The starting design was a 67-residue minibinder directed at a DUF4288 domain-containing protein from Chloroflexota. Nothing was measured in the laboratory: all structures and outcomes were computed.

Target sequence: MSPNCAECGANLSEGVSCQSIYESFLALEYTDYGYGEVHMLTVACFMIQHRRYSDEALIWIEQKLHDYFERGIPVDQIRRRAEIETDQTRRAWKVIRQADAPPLPEIAWSMTIVDVAANYQDAQSYCELVERWARITLHEMKPLLTKS

Starting design: LKGLTPGQQLIADAILAFLRRELGVTEEDVERIPALREVFREAVVEGLLSVPYFRRKVREALEEARR

Predicted structure:
Amino acid sequence: MSPNCAECGANLSEGVSCQSIYESFLALEYTDYGYGEVHMLTVACFMIQHRRYSDEALIWIEQKLHDYFERGIPVDQIRRRAEIETDQTRRAWKVIRQADAPPLPEIAWSMTIVDVAANYQDAQSYCELVERWARITLHEMKPLLTKS
Amino acid sequence: LKGLTPGQQLIADAILAFLRRELGVTEEDVERIPALREVFREAVVEGLLSVPYFRRKVREALEEARR
């Protein structure tokens, strides 16, 4: 049986998980700054597609992605806004989805972390792939935002 | 930090190299300065910090320790 990610549906090589790919991307950011240019997008896509965000965080991150793609606000500016919002007035709500939270609907994602991992060759191509991944994630995530 | 997964160890190694290279901060400094241990743990375990944000928190921790 092929090892598919139970959360995002990615087709994984034996011995590889979406988590391990994600961790390798985070490590790259510390060794080559170009990979970190899209850090917020990388984190957002991974967390959204693996159902790691609370309901509050999903609403919040959808707005941040919308600001980026539709209003053209730079990633660095969005990151700085996020630091302010989570450090002062938003700390009361939890970013991470709790184990007892109701399950989120499944989505057949058109692009997953494996598509990034399989196709980047350098920091520039990585950033282009992550931006595509984020645009697709924003387009497809609407069912996660349904009212309870 | 003990009990790290292989992926967390990969991140930890990258961060330690970054700290020595960019800030002159050694593993021994991280072990002996509590604020640095906390920032380091946050970066390795939670994985949510961008590199610029991590750098800023490390500089803040060093300044606090020197005062």

The binder met the target with helix 1, helix 4 and the loop preceding helix 4. Along helix 1, L10, I11 and A14 covered target E23, S24, L26 and A27, while I15 and F18 lay against target Y30. Binder V51 and F54 approached the same tyrosine from helix 4, and Y53 and R56 engaged target E83. Hydrogen bonds joined the loop backbone at L48 and S50 to target H39, binder R21 to the backbone of target Y30, and binder E22 and R55 to target Y33.

Each candidate was made by editing the best binder so far, called the template, and was compared with it.

## Candidate 1: L49M

Swapping in L49M was predicted to make a much stronger binder. Like the leucine before it, this loop methionine only grazed target Y30 and H39. Nearby, however, the backbone of binder G47 gained a hydrogen bond to target Y22, and binder L48 settled against target M47. The flexible, unbranched side chain may have let the loop seat better. This candidate became the template.

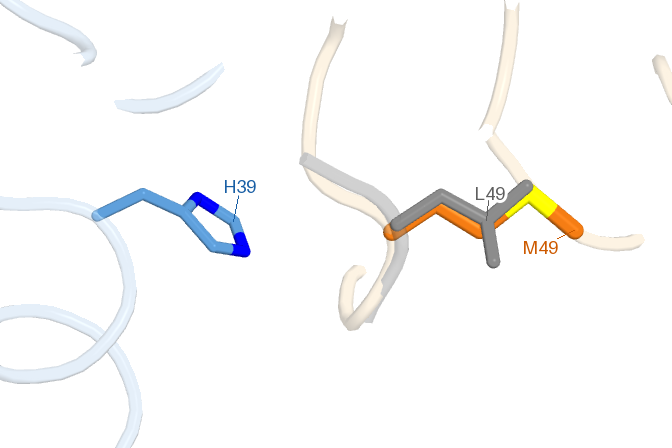
L49M near target H39, with the old side chain in gray, the new one in orange and the target residue in blue. Dashes in these pictures mark polar contacts in a single prediction; some don't hold up in repeat predictions, and the text doesn't count them.

## Candidate 2: I15V+V51Y

For I15V+V51Y, predicted affinity fell sharply. In the template, binder I15 and V51 both rested on target Y30, with V51 also meeting target E29. The variant could not be placed reliably, leaving its contacts unknown. Valine may have left a gap, or tyrosine may have crowded a site suited to a compact residue.

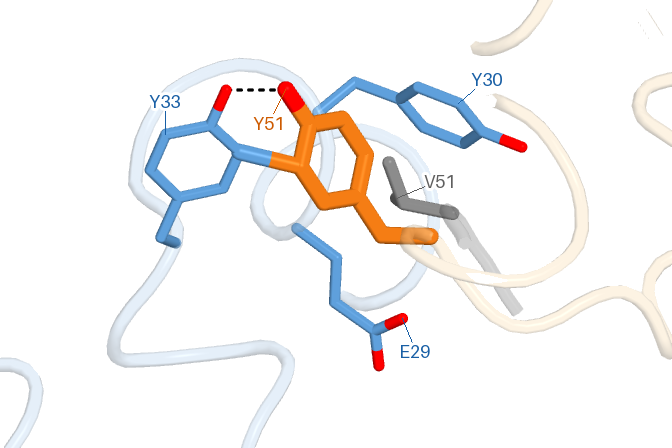
V51Y with target E29, Y30 and Y33.

## Candidate 3: G7Y+A14I

After G7Y+A14I, the binder was predicted to hold the target far more loosely than the template did. Both edits enlarged small helix 1 residues: G7 had skimmed target E23, and A14 had sat against target A27. No dependable bound arrangement emerged. Added bulk at either position could have kept the two helices apart.

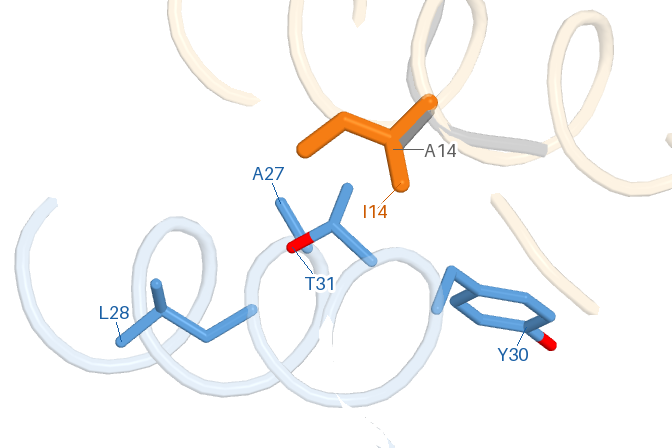
A14I, overlaid on the template's pose, with target A27, L28, Y30 and T31.

## Candidate 4: G7H+V51W

Modelled binding after G7H+V51W was far worse than the template's. Rings replaced the glycine near target E23 and the valine against target E29 and Y30, and the binder's placement became uncertain. Crowding was again plausible, but could not be assigned to either position.

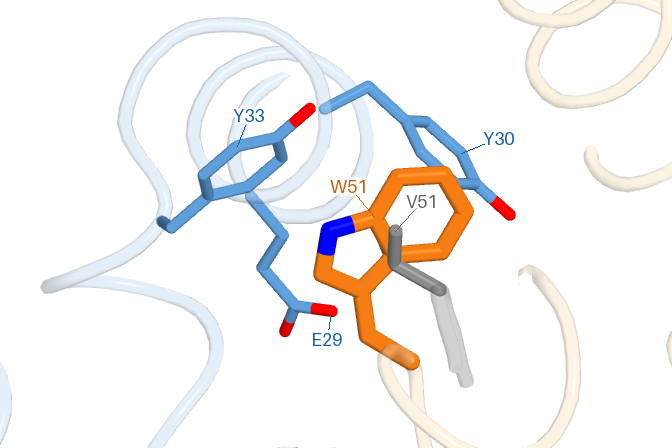
V51W with target E29, Y30 and Y33.

## Candidate 5: L10V

Introducing L10V left a binder predicted to be about as good as the template. Leucine in helix 1 had leaned on target S24 and A27, whereas the shorter valine only brushed A27. The backbone of binder Q8 gained a hydrogen bond to target E23. The lost packing was apparently either minor or compensated, and the edit was not kept.

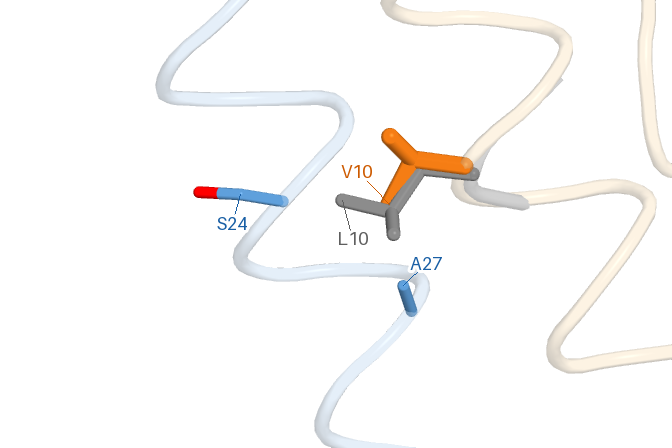
L10V with target S24 and A27.

## Candidate 6: L10A+Y53D

For L10A+Y53D, computed affinity stayed level. Alanine gave up leucine's packing against target S24 and scarcely reached A27. In helix 4, tyrosine had lain against target E83; aspartate instead formed a salt bridge with target R79 while bringing its negative charge close to that of E83. Attraction and repulsion may have roughly cancelled. The template was retained.

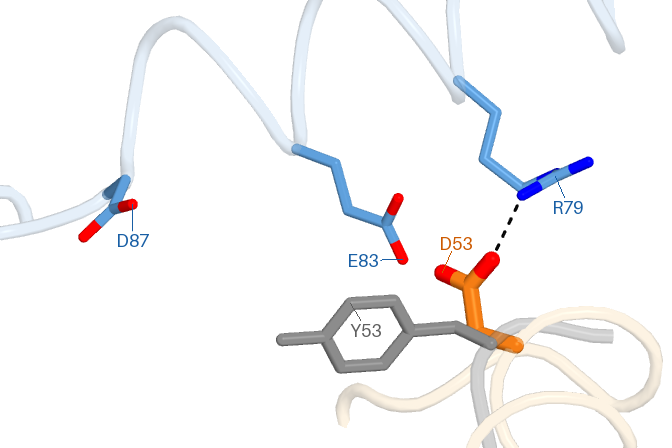
Y53D with target R79, E83 and D87.

## Candidate 7: A14I+E42Y

With A14I+E42Y, the binder's predicted grip was far looser than the template's. Binder A14 had fitted against target A27, while E42 in helix 3 had made no lasting contact with the target. The variant gave no trustworthy complex. The bulkier, β-branched isoleucine seemed the likelier cause, although an effect of Y42 on the binder's fold was not excluded.

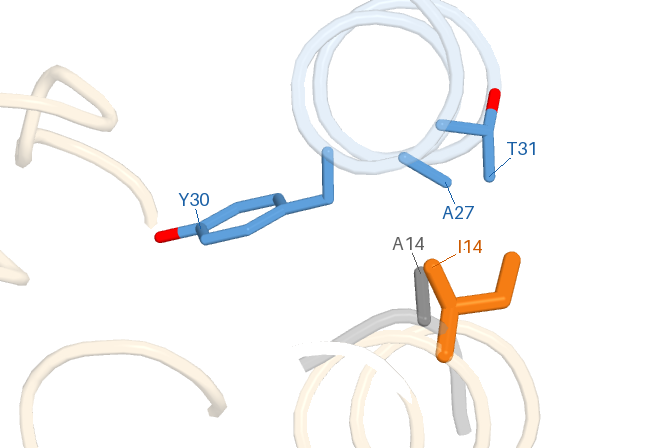
A14I with target A27, Y30 and T31.

## Candidate 8: A14L+F18I

Predicted binding after A14L+F18I was much poorer than the template's. The edits enlarged the residue facing target A27 and removed an aromatic ring from beside target Y30, and no bound position could be assigned with confidence. Leucine suits helices well, so any harm at position 14 probably came from size, though the lost ring could also have mattered.

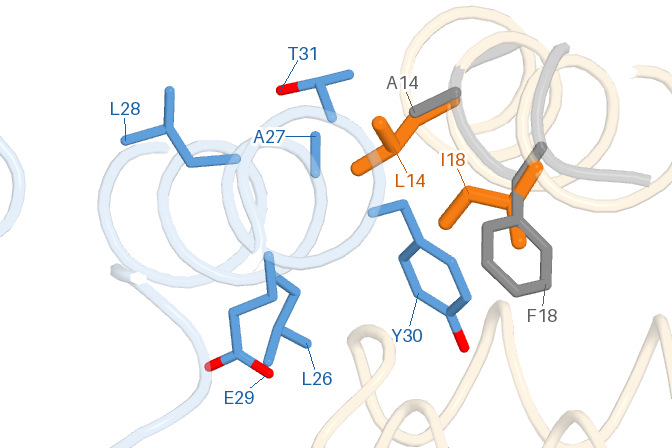
A14L+F18I, overlaid on the template's pose, with target residues L26 through T31.

## Candidate 9: T5S

Substituting T5S gave an equally good binder in the prediction. Threonine and serine in this loop each made only glancing contact with target E23, suggesting that the threonine methyl group contributed little. The edit was not carried forward.

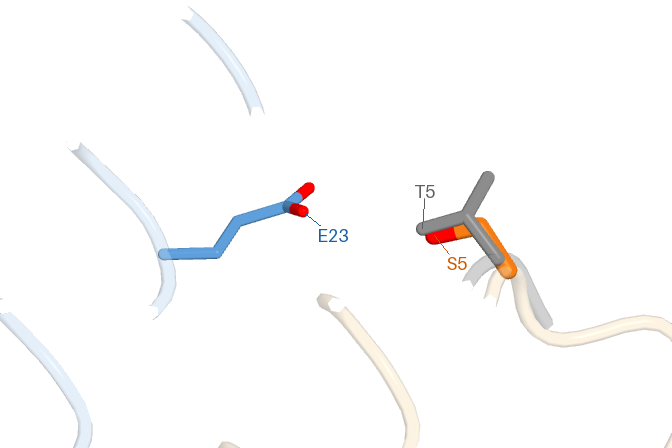
T5S with target E23.

## Candidate 10: G7N+Q8H

For G7N+Q8H, expected affinity dropped steeply. Both original helix 1 residues had touched target E23 only lightly, and the variant had no reliable placement to explain the loss. As with tyrosine and histidine at position 7, there may have been too little room for a side chain, but Q8H could have shared responsibility.

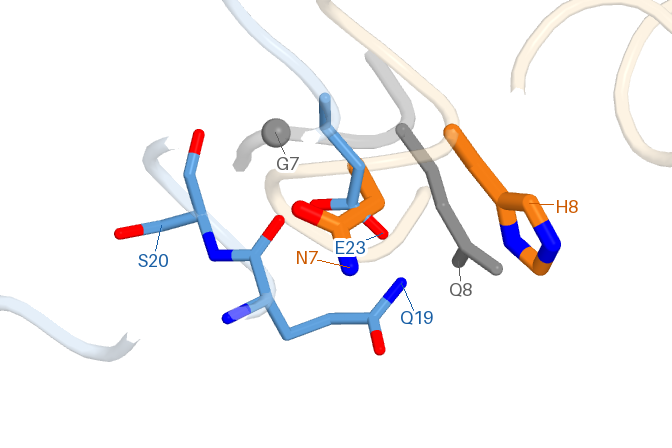
G7N+Q8H, overlaid on the template's pose, with target Q19, S20 and E23.

## Candidate 11: G47P+L48T

After G47P+L48T, the binder was predicted to hold the target more tightly than the template did. Both loop positions kept their backbone hydrogen bonds, to target Y22 and H39 respectively. Proline added packing against target L26, and threonine rested on target V43 where leucine had met target M47. The salt bridge from binder R56 to target E83 was lost. A stiffer loop with new nonpolar contacts may have outweighed that loss, though neither edit was tested alone. Both entered the template.

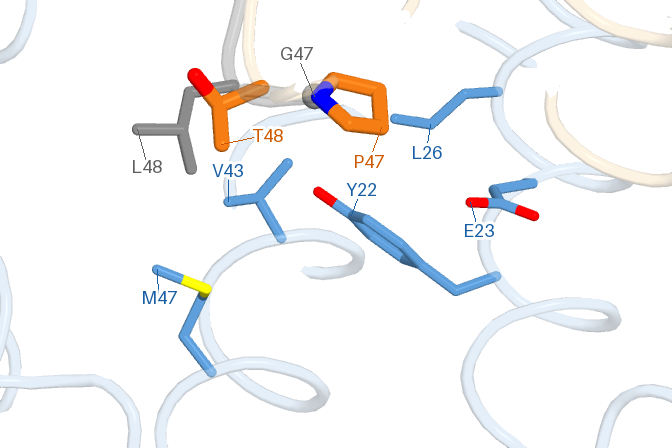
G47P+L48T with target Y22, E23, L26, V43 and M47.

## Candidate 12: I11L+F18Y

Computed binding after I11L+F18Y was better than the template's. Binder I11 had lain against target E23, whereas leucine reached target L26, A27 and Y30, a more hydrophobic setting for an aliphatic side chain. Tyrosine at position 18 preserved the contact with target Y30, and binder P52 came to rest on target Y33. The contacts suggested a larger role for leucine without establishing it. Both edits were carried forward.

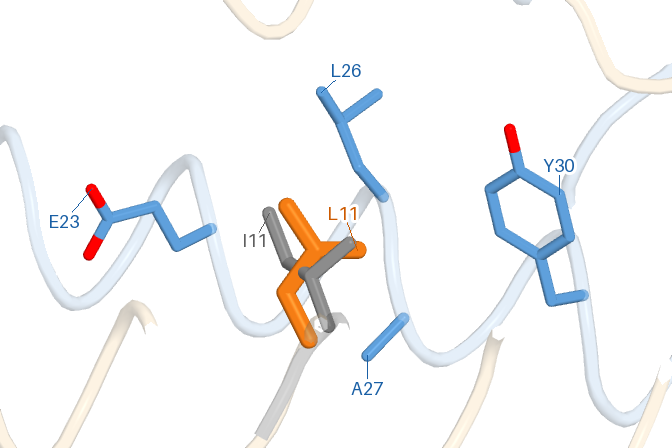
I11L with target E23, L26, A27 and Y30.

## Candidate 13: Y18F+T48Q

Swapping in Y18F+T48Q left predicted binding strength about the same. Phenylalanine still met target Y30, and glutamine kept both the backbone hydrogen bond to target H39 and the contact with target V43. Binder V51 and P52 lost their packing against target Y33. Neither that packing nor the hydroxyl of binder Y18 appeared essential. The template stood.

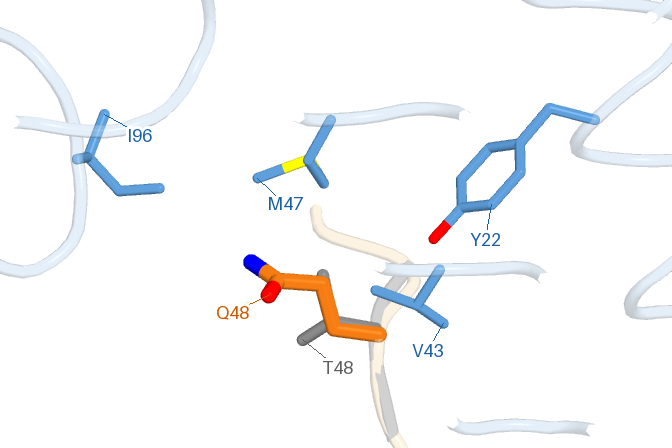
T48Q with target Y22, V43, M47 and I96.

## Candidate 14: Y53R

For Y53R, modelled affinity held steady. Arginine lay alongside target E83 as tyrosine had, with no salt bridge appearing despite the opposite charges. That may explain why the added charge brought no benefit, and the edit was not kept.

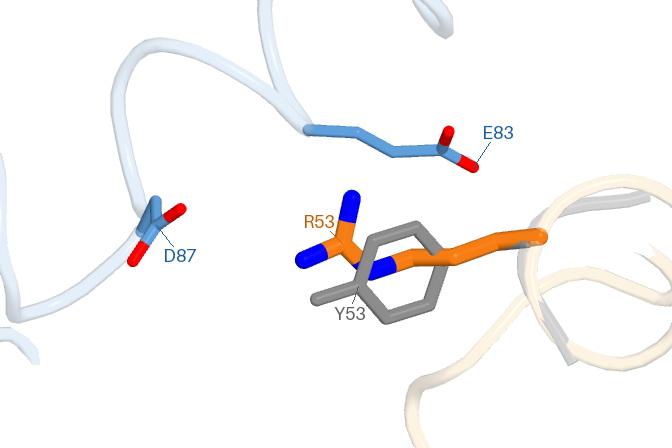
Y53R with target E83 and D87.

## Candidate 15: P47A+Y53D

After P47A+Y53D, the binder was expected to hold on about as tightly as the template. Alanine retained the backbone hydrogen bond to target Y22 but lost proline's packing against target Y22 and L26. Aspartate traded tyrosine's contact with target E83 for a close approach of like charges. The contacts did not explain why these changes cost so little. Neither edit was adopted.

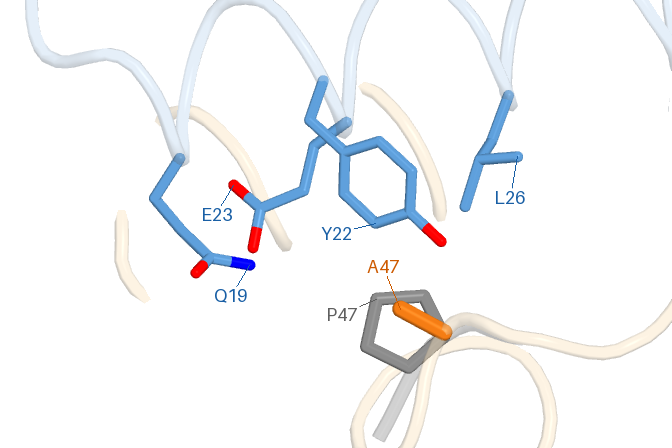
P47A with target Q19, Y22, E23 and L26.

## Candidate 16: I15L

Predicted binding after I15L was on par with the template's. Leucine took over isoleucine's contact with target Y30. Target Y33 gained packing from binder Y18 and a hydrogen bond from binder E22 but lost contact with binder P52, while binder L11 no longer met target Y30. These exchanges seemed to balance, and the template was unchanged.

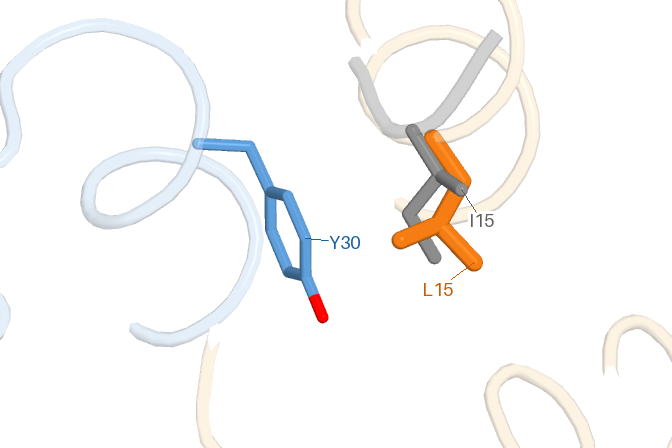
I15L with target Y30.

## The best design and the target's preferences

Candidate 12 was the best design overall. It carried I11L+F18Y+G47P+L48T+L49M, had a confidently modelled interface and was predicted to bind far better than the starting design.

Final design: LKGLTPGQQLLADAILAYLRRELGVTEEDVERIPALREVFREAVVEPTMSVPYFRRKVREALEEARR

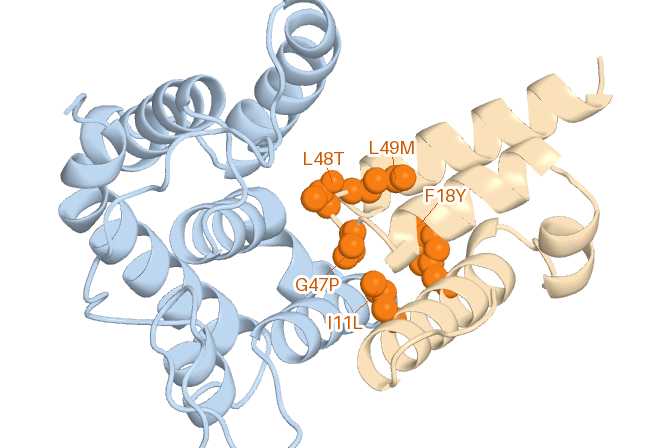
The whole final complex, with the target in pale blue, the binder in pale orange and side chains that differ from the start as orange spheres.

The predictions favored a hydrophobic surface fitted around target L26, A27 and Y30. On the binder, this meant leucine at 11, alanine at 14, isoleucine or leucine at 15, phenylalanine or tyrosine at 18 and a compact valine at 51. Binder F54 and the hydrogen bond from R21 completed the contacts with target Y30, although neither was varied.

They also favored a binder loop whose backbone could hydrogen-bond to target Y22 and H39. Methionine at 49 was the only edit to give a large predicted gain by itself. Proline at 47 and threonine at 48 helped as a pair, though variants with alanine at 47 or glutamine at 48 fared similarly. Binder positions 5, 10 and 53 were permissive, with 53 accepting either charge.

The changes to avoid, according to the predictions, were added bulk at binder G7 or A14 and large aromatic residues at V51. Every large loss included one of these, although always alongside a second edit. The target thus appeared to prefer small side chains at these close approaches, with larger hydrophobic ones gathered around its Y30.